User: The target is azurin from Luteimonas aestuarii, and the binder is a 72-residue minibinder.
Target sequence: MDADSRAADVAGCATILTSNDAMQFDADAIVIPASCASFTIHLTHVGTLPIGAMGHNVVIARAADMPAIVADGMAATPRHIKPGDTRVIAHTDMIGGGGSTSVTFDVALVREGGPYRFFCSFPGHLARMQGSLQVQ
Starting binder sequence: RKELERLLEEGLERFNRFFLRRGNPESPEFVRLYERAQESLVDVFLRSDDPEELQEEFDRFMEILWDYHEKQ

Predicted complex (target, then binder):
Amino acid sequence: MDADSRAADVAGCATILTSNDAMQFDADAIVIPASCASFTIHLTHVGTLPIGAMGHNVVIARAADMPAIVADGMAATPRHIKPGDTRVIAHTDMIGGGGSTSVTFDVALVREGGPYRFFCSFPGHLARMQGSLQVQ
Amino acid sequence: RKELERLLEEGLERFNRFFLRRGNPESPEFVRLYERAQESLVDVFLRSDDPEELQEEFDRFMEILWDYHEKQ
Repeated sequence: MDADSRAADVAGCATILTSNDAMQFDADAIVIPASCASFTIHLTHVGTLPIGAMGHNVVIARAADMPAIVADGMAATPRHIKPGDTRVIAHTDMIGGGGSTSVTFDVALVREGGPYRFFCSFPGHLARMQGSLQVQ
Repeated sequence: RKELERLLEEGLERFNRFFLRRGNPESPEFVRLYERAQESLVDVFLRSDDPEELQEEFDRFMEILWDYHEKQ
């Protein structure tokens, strides 16, 4: 597998996004095929550090909402998403090293408007763990 | 290598606890400083096998975070 960390590899209407103990996703862009009615992001954490030290999730939201979502989630332990945050379009569970999780969401939610981002909301991770999300 | 991982885990957890108890999530400057502390400790972990170097970096950022907190 090519180690290019730009666009995620999309197969059908799903992708696998890999995260690690270096606070990295293996992609900085997700391009959803326009033909998809729903899309699934599978998140894996290939590191060894526990969820409390190096937890990762994937949150999808409008770029304009991203900083506030992360700020509001910092104290919302253990999930780091403010309960009832209507700005969050979709999110996975928080996982630690060795874990995996997924989320499936309606592509109509991100087809128009935007720009949209995917990001990790674990405290301190945003600067290194974000990317673009778009429908093409 | 187990010792280094334990030190990293402990350091990151202590940064998190400091932020939850003393931090201000509404301050962009404090949030950015906290992010830099996490990043720097992980970066030392990745480039060094020396537990003393990791401990020194943790101590440095803890002092920086305390100094910023006391000026608020």
Every structure and outcome here is computed, not measured, so real experiments might disagree. The first variant puts phenylalanine in place of Glu9, on the binder's first helix, and lysine in place of Glu35, on its second. How does it compare with the start?

Model: It ranks lower, so the starting design stays the current lead. The model settles on no reliable placement for either version, which leaves no contacts to compare. The contacts therefore can't explain the result or divide the blame between the two changes.

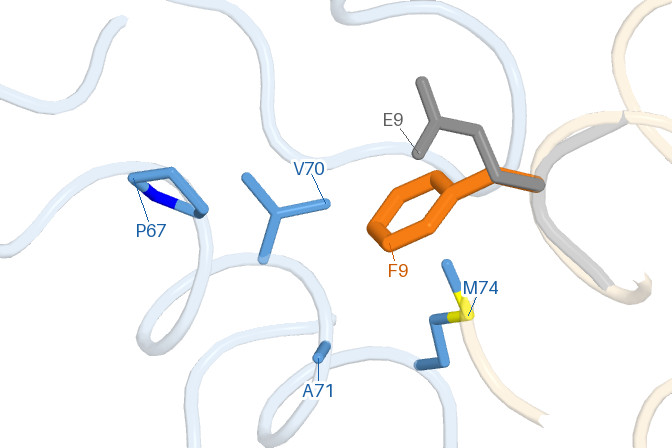
Phenylalanine in place of the binder's Glu9, with the old side chain in gray, the new one in orange, and the target's Pro67, Val70, Ala71 and Met74 in blue. In every panel, a dashed line is a polar contact in that particular model; a bond that most other predictions lack is treated as absent in the text.

User: Next is a single change to the starting design: phenylalanine in place of Tyr34, on the second helix. What does losing one hydroxyl do?

Model: The change is expected to help, and this variant becomes the current lead. The starting design had no dependable pose. Now there is one, with the binder's Phe34 lying against the target's Pro123 and Gly124. A plausible reason is that a plain aromatic ring suits this nonpolar spot better than one carrying a polar hydroxyl.

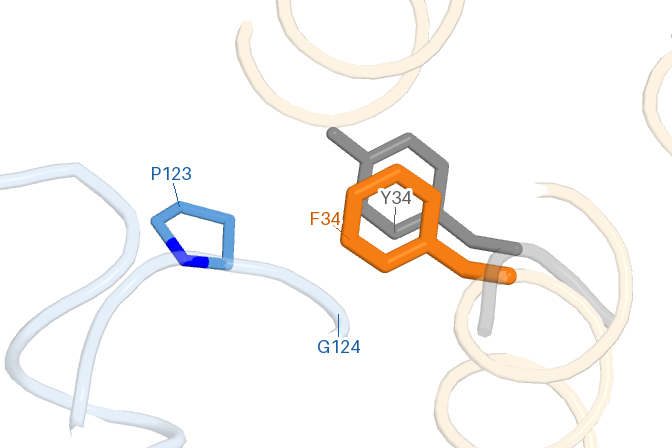
Phenylalanine in place of the binder's Tyr34, beside the target's Pro123 and Gly124.

User: Keeping Phe34 as the reference, take lysine in place of Phe34 together with valine in place of its neighbor Glu35.

Model: The pair scores far below the current lead, which stands. In the lead, Phe34 covers the target's Pro123 and Gly124, and Glu35 also rests on Gly124. With both replaced, the model loses its confident placement. A charged lysine probably suits the proline surface less well than an aromatic ring, though the valine may share the blame.

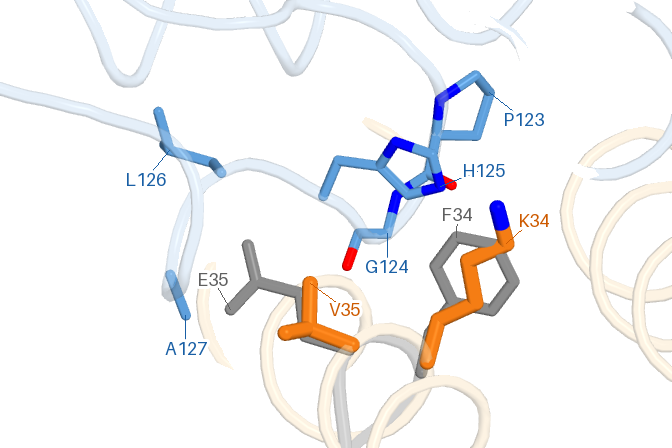
Lysine in place of the binder's Phe34 and valine in place of Glu35, with the target's Pro123, Gly124, His125, Leu126 and Ala127.

User: What about the first helix? This variant has methionine in place of Leu12 and glutamine in place of Phe19.

Model: That combination is computed to be unfavorable, and the current lead is unchanged. Before, Leu12 sat against the target's Ala53 and Phe19 against its Met74. Afterwards neither contact can be placed reliably. Swapping an aromatic side chain for a polar one beside Met74 is a likely cost, but the two changes weren't separated.

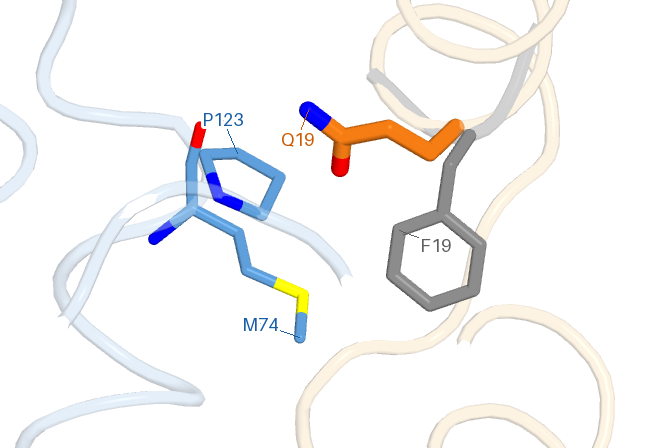
Glutamine in place of the binder's Phe19, near the target's Met74 and Pro123.

User: Back on the second helix, try lysine in place of Glu39 and leucine in place of Val42.

Model: This one ranks far lower, so neither change is kept. In the current lead, Glu39 touches the target's Met23 and Arg128, while Val42 nestles against Ala22 and Met23. The variant has no trustworthy pose. Lysine would bring a positive charge near the positive Arg128, which may well hurt; the leucine's part is unknown.

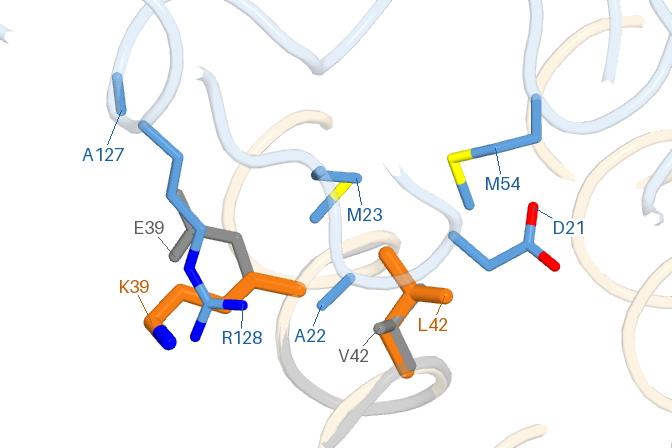
Leucine in place of the binder's Val42 and lysine in place of Glu39, with the target's Asp21, Ala22, Met23, Met54, Ala127 and Arg128.

User: Now a lone change near the start of the first helix: arginine in place of Glu5.

Model: It scores above the current lead and takes its place, carrying Phe34 along. Glu5 made only fleeting contact with the target's Thr48 and Leu49. Arg5 hydrogen-bonds to Thr48 and rests against Leu49. The longer side chain can probably reach more of this edge.

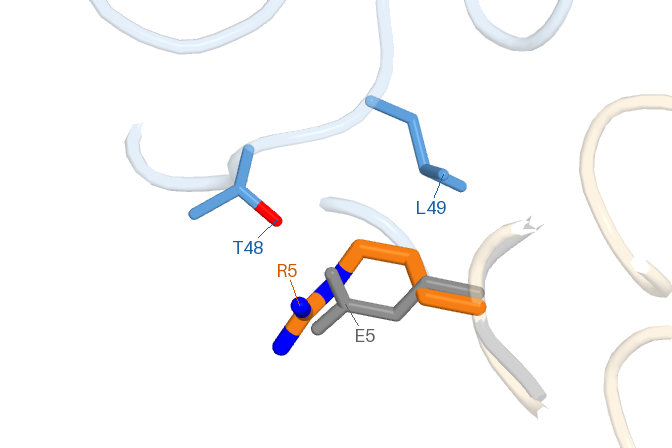
Arginine in place of the binder's Glu5, beside the target's Thr48 and Leu49.

User: With Arg5 and Phe34 in place, consider tyrosine in place of Glu26, in the loop between the helices, plus phenylalanine in place of Glu39.

Model: Together they are expected to help, and both join the current lead. Glu26 had no lasting contact with the target; Tyr26 covers Ala71 and hydrogen-bonds to Asp72. At position 39, the glutamate's contacts with Met23 and Arg128 give way to a phenylalanine that touches those two and Ala127. Added aromatic surface is a reasonable explanation, but the gain can't be assigned to either change.

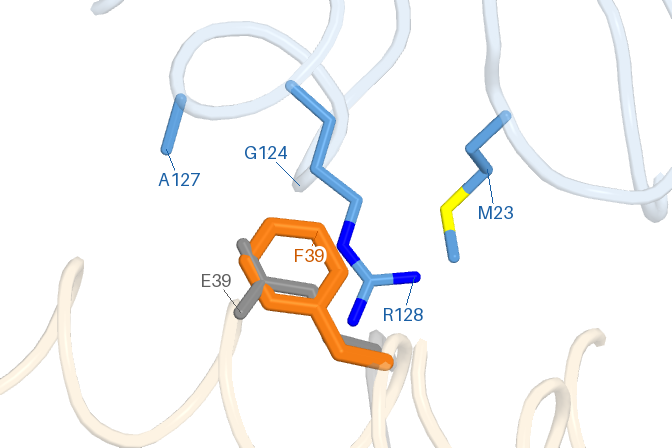
Phenylalanine in place of the binder's Glu39, with the target's Met23, Gly124, Ala127 and Arg128.

User: The next variant has lysine in place of Arg6 and isoleucine in place of Asn16, both on the first helix. Where does it land?

Model: It ranks higher, and both changes are carried forward. Position 6 has no steady contact with the target before or after. Asn16 hydrogen-bonded to the backbone of the target's Gly52 and touched Phe122; Ile16 gives up the hydrogen bond and keeps Phe122. Perhaps a nonpolar side chain is a better partner for that phenylalanine, though the lysine's effect wasn't isolated.

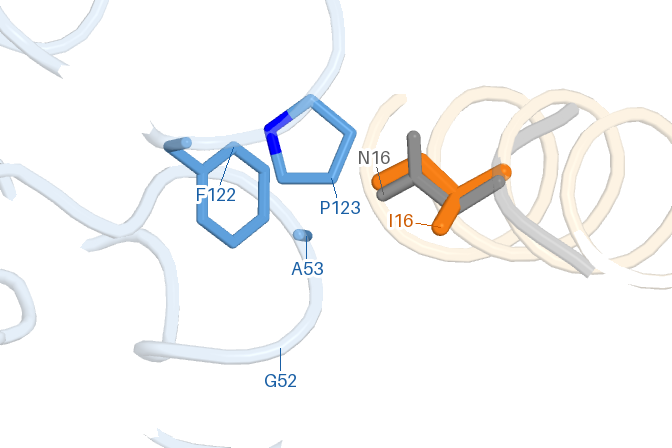
Isoleucine in place of the binder's Asn16, near the target's Gly52, Ala53, Phe122 and Pro123.

User: Against that updated lead, what do alanine in place of Glu9 and lysine in place of Leu20 do?

Model: They are computed to be strongly unfavorable as a pair, and the current lead holds. It has Glu9 against the target's Pro50 and Leu20 against Met74. The variant's pose is too uncertain to show what becomes of either. A charged lysine is likely a poor substitute for leucine beside Met74, but this pair alone can't separate that from the loss of Glu9.

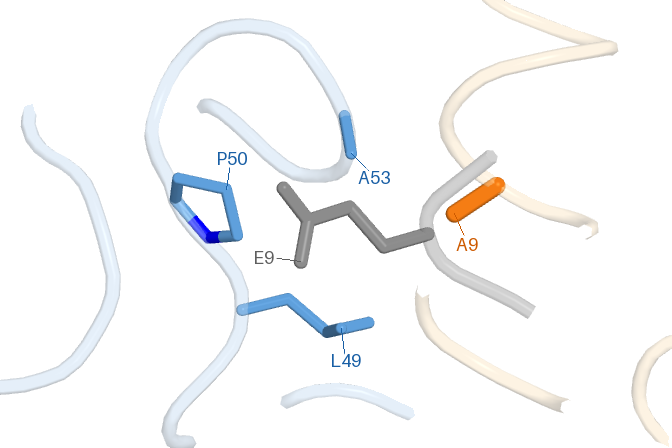
Alanine in place of the binder's Glu9, with the target's Leu49, Pro50 and Ala53.

User: Take the loop by itself, then: asparagine in place of Tyr26.

Model: The variant scores far below the current lead, so Tyr26 stays. Tyr26 lies on the target's Ala71 and hydrogen-bonds to Asp72. Asn26 only grazes Ala71 and loses the bond to Asp72. Being smaller and without a ring, asparagine probably can't cover the same surface. Here a single change accounts for the whole drop.

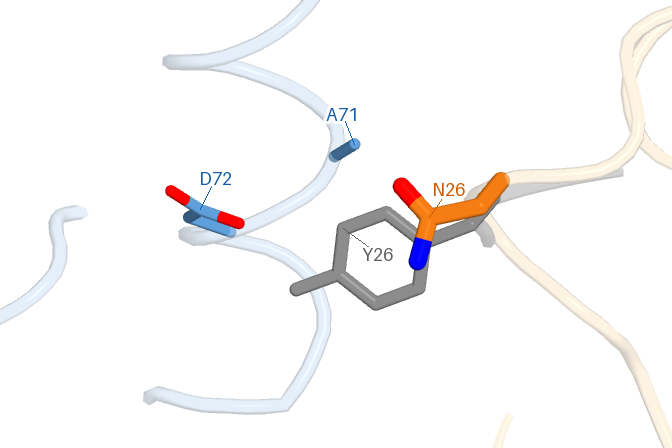
Asparagine in place of the binder's Tyr26, near the target's Ala71 and Asp72.

User: What if the second helix takes leucine in place of Gln38 and tyrosine in place of Phe45?

Model: This is expected to hurt badly, and neither change is adopted. Yet Gln38 has only slight contact with the target's Met23 and Pro123, and Phe45 has none that lasts. With the variant's placement unreliable, the contacts don't explain so large a loss or show which change causes it.

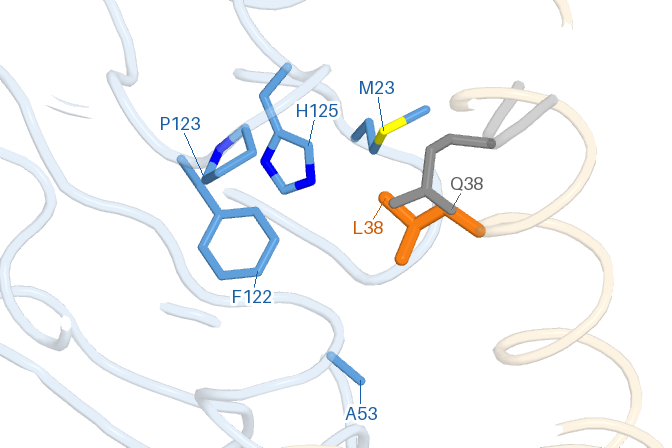
Leucine in place of the binder's Gln38, with the target's Met23, Ala53, Phe122, Pro123 and His125.

User: Glu35 has only been changed alongside other residues so far. What does alanine in place of Glu35 do alone?

Model: By itself it ranks far lower, and Glu35 is retained. That residue rests against the target's Gly124 in the current lead, and the alanine variant has no dependable pose. Alanine is smaller and uncharged, but one contact with a glycine hardly accounts for the size of the drop. The reason stays open.

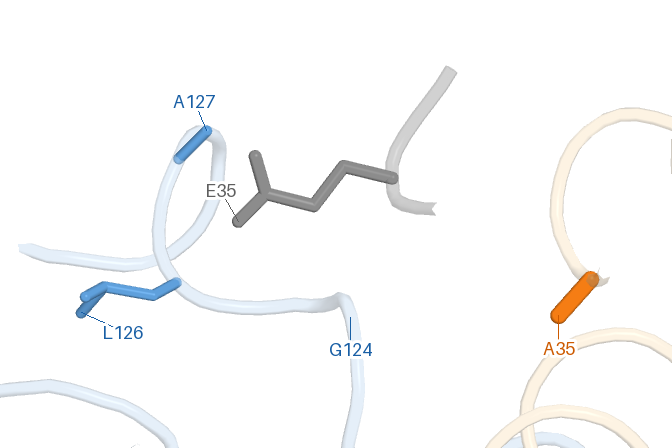
Alanine in place of the binder's Glu35, with the target's Gly124, Leu126 and Ala127.

User: And lysine in place of Leu20, this time with Glu9 left alone?

Model: The lysine is computed to be very unfavorable even on its own, so the current lead remains. Leu20 sits against the target's Met74, and the model can't place the lysine version with confidence. The likely problem is a charged side chain where a nonpolar one met methionine. The earlier pairing with alanine at position 9 therefore contained at least one change that is damaging alone.

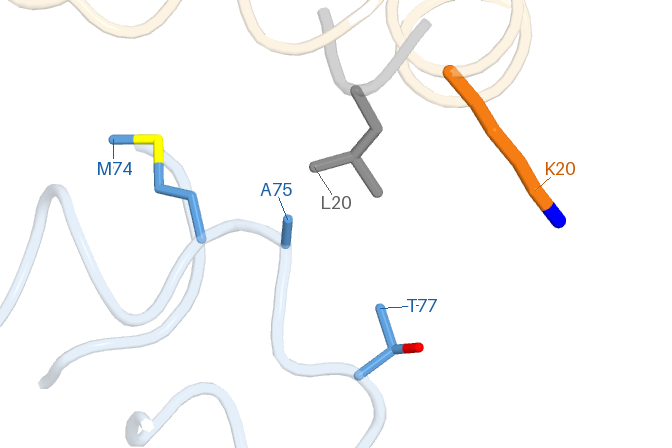
Lysine in place of the binder's Leu20, with the target's Met74, Ala75 and Thr77.

User: Could leucine in place of Gln38 alter that picture when it is combined with lysine in place of Leu20?

Model: The combination still scores far below the current lead. Leu20's contact with the target's Met74 and Gln38's light touch on Met23 and Pro123 both drop out of any reliable pose. The lysine alone is already predicted to do heavy damage, so that is the simplest explanation. At the least, the added leucine doesn't rescue it.

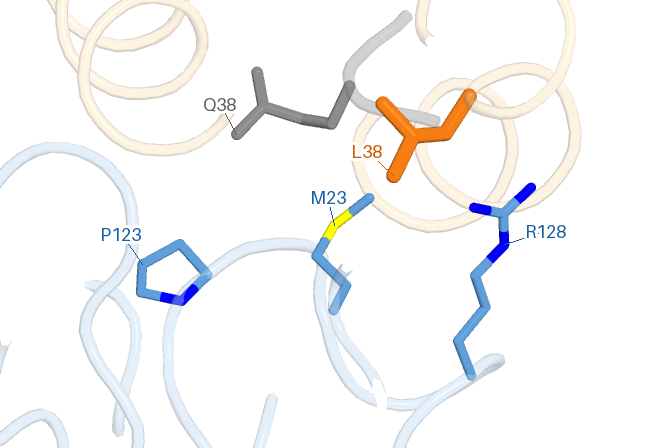
Leucine in place of the binder's Gln38, near the target's Met23, Pro123 and Arg128.

User: Now for tyrosine in place of Glu35 and leucine in place of Phe39.

Model: The prediction is strongly unfavorable, and both original residues stay. Glu35 meets the target's Gly124, and Phe39 spreads over Met23, Ala127 and Arg128; the variant has no settled pose. Leucine is smaller than phenylalanine and lacks its ring, so it may cover less there. Still, Glu35 is sensitive by itself, and the leucine can't be judged separately.

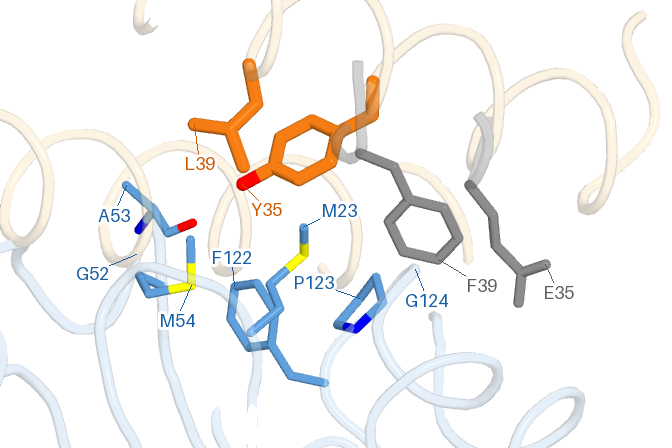
Leucine in place of the binder's Phe39 and tyrosine in place of Glu35, with the target's Met23, Gly52, Ala53, Met54, Phe122, Pro123 and Gly124.

User: What about gentler substitutions: isoleucine in place of Phe34 with glutamine in place of Glu35?

Model: Even these are expected to hurt a great deal, and the current lead stands. Phe34's contacts with the target's Pro123 and Gly124, and Glu35's with Gly124, are no longer confidently placed. Isoleucine is nonpolar but has no aromatic ring, which may matter beside the proline. Glutamine is close to glutamate in size but lacks its charge. The two effects can't be split.

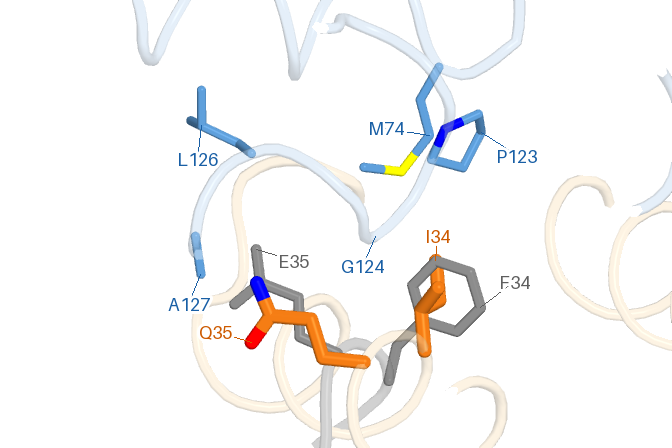
Glutamine in place of the binder's Glu35 and isoleucine in place of Phe34, with the target's Met74, Pro123, Gly124, Leu126 and Ala127.

User: On the first helix, suppose tyrosine stands in place of Phe19 and phenylalanine in place of Leu20.

Model: That variant ranks far lower, leaving the current lead as it was. Phe19 and Leu20 both contact the target's Met74, and neither replacement has a reliable position. The new pair stays largely nonpolar, so polarity alone is a weak explanation. The added bulk may fit poorly, but which change matters more is unknown.

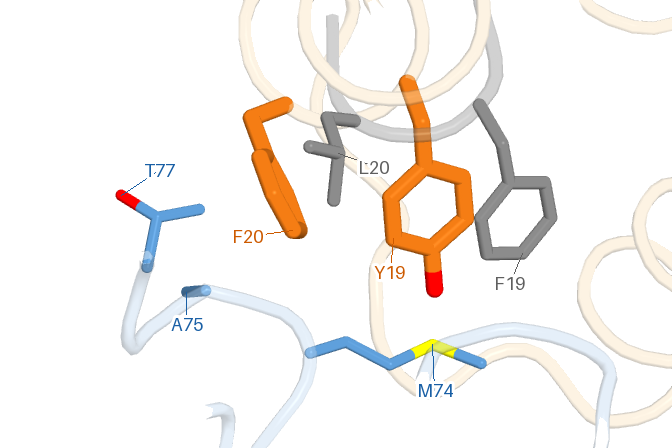
Phenylalanine in place of the binder's Leu20 and tyrosine in place of Phe19, with the target's Met74, Ala75 and Thr77.

User: How does the current lead respond to lysine in place of Arg5 and alanine in place of Tyr26?

Model: It fares far worse with them, so neither is taken up. In the current lead Arg5 rests on the target's Leu49. Lys5 keeps that contact, hydrogen-bonds to Thr48 and forms a salt bridge with Asp21. Ala26, however, has no steady contact, losing both Ala71 and Asp72. The missing tyrosine is the likelier cause, although the lysine isn't cleared by this test.

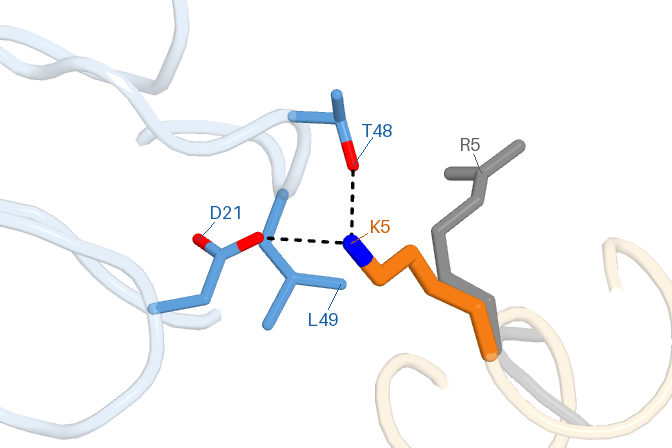
Lysine in place of the binder's Arg5, near the target's Asp21, Thr48 and Leu49.

User: Then arginine in place of Tyr26, with tyrosine in place of Phe39?

Model: This too scores far below the current lead. Arg26 forms a salt bridge with the target's Asp72 but no longer covers Ala71. Tyr39 keeps Phe39's contacts with Met23, Ala127 and Arg128 and adds hydrogen bonds to the backbone of Gly124, Ala127 and Arg128. Elsewhere, the binder's Leu46 loses its contact with Ala22. The lost packing may outweigh the new polar contacts, but the changes weren't tested apart.

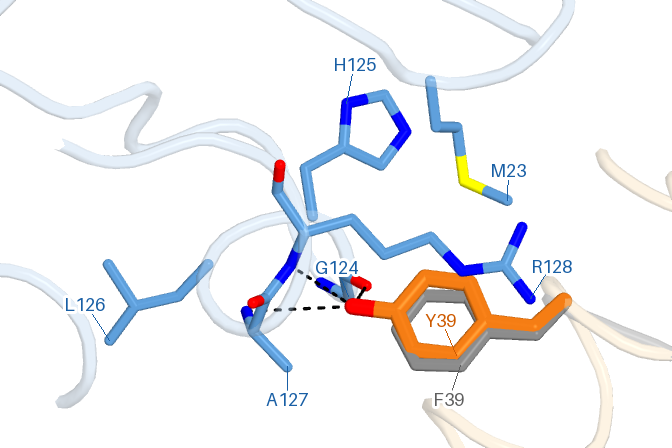
Tyrosine in place of the binder's Phe39, with the target's Met23, Gly124, His125, Leu126, Ala127 and Arg128.

User: Which design comes out on top overall?

Model: The best is the variant that brought in Lys6 and Ile16, which also carries Arg5, Tyr26, Phe34 and Phe39. It ranks far higher than the start, and its predicted interface is confident.
Best binder sequence: RKELRKLLEEGLERFIRFFLRRGNPYSPEFVRLFERAQFSLVDVFLRSDDPEELQEEFDRFMEILWDYHEKQ

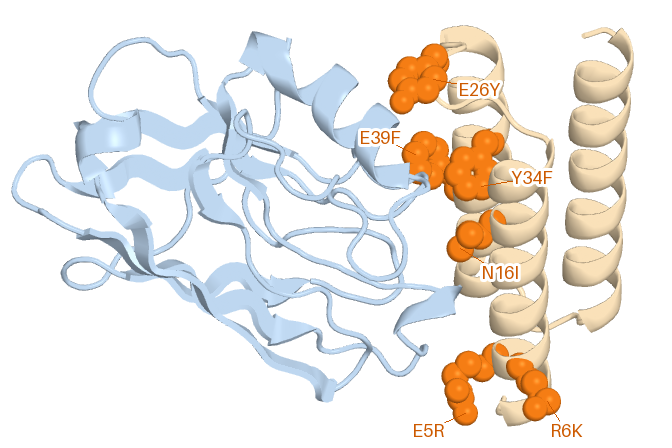
The whole complex, with the target in pale blue, the binder in pale orange, and the side chains that differ from the start as orange spheres.

User: So what does this target want from a binder?

Model: The predictions favor a mostly nonpolar face across both helices, with a few well-placed polar contacts. On the first helix, Phe19 and Leu20 meet the target's Met74. Leu20 should stay nonpolar, since lysine there is damaging alone, and the phenylalanine variant suggests that extra bulk is risky too. Ile16 against Phe122 looks suitable, though its benefit arrived together with Lys6. At position 5, arginine beside Leu49 is favored over glutamate; lysine remains unresolved.

In the loop, position 26 calls for tyrosine, which covers Ala71 and hydrogen-bonds to Asp72. Asparagine fails alone, and variants with alanine or arginine there also fall far behind.

On the second helix, phenylalanine is the favored choice at position 34, against Pro123 and Gly124: it outranks tyrosine directly, while lysine and isoleucine fail in company. Phe39 suits Met23, Ala127 and Arg128, with leucine and tyrosine doing poorly in mixed variants. Keep Glu35 as well: alanine alone is very costly, and no other replacement tried there ranks higher, even if its contact with Gly124 doesn't show why. Val42 against Ala22 and Met23, and Asp43 in a salt bridge with Arg128, complete this side, though neither has been tested alone.

What to avoid, then, is lysine in the nonpolar patches, a small side chain at position 26, and the assumption that an added hydrogen bond or salt bridge will make up for lost packing.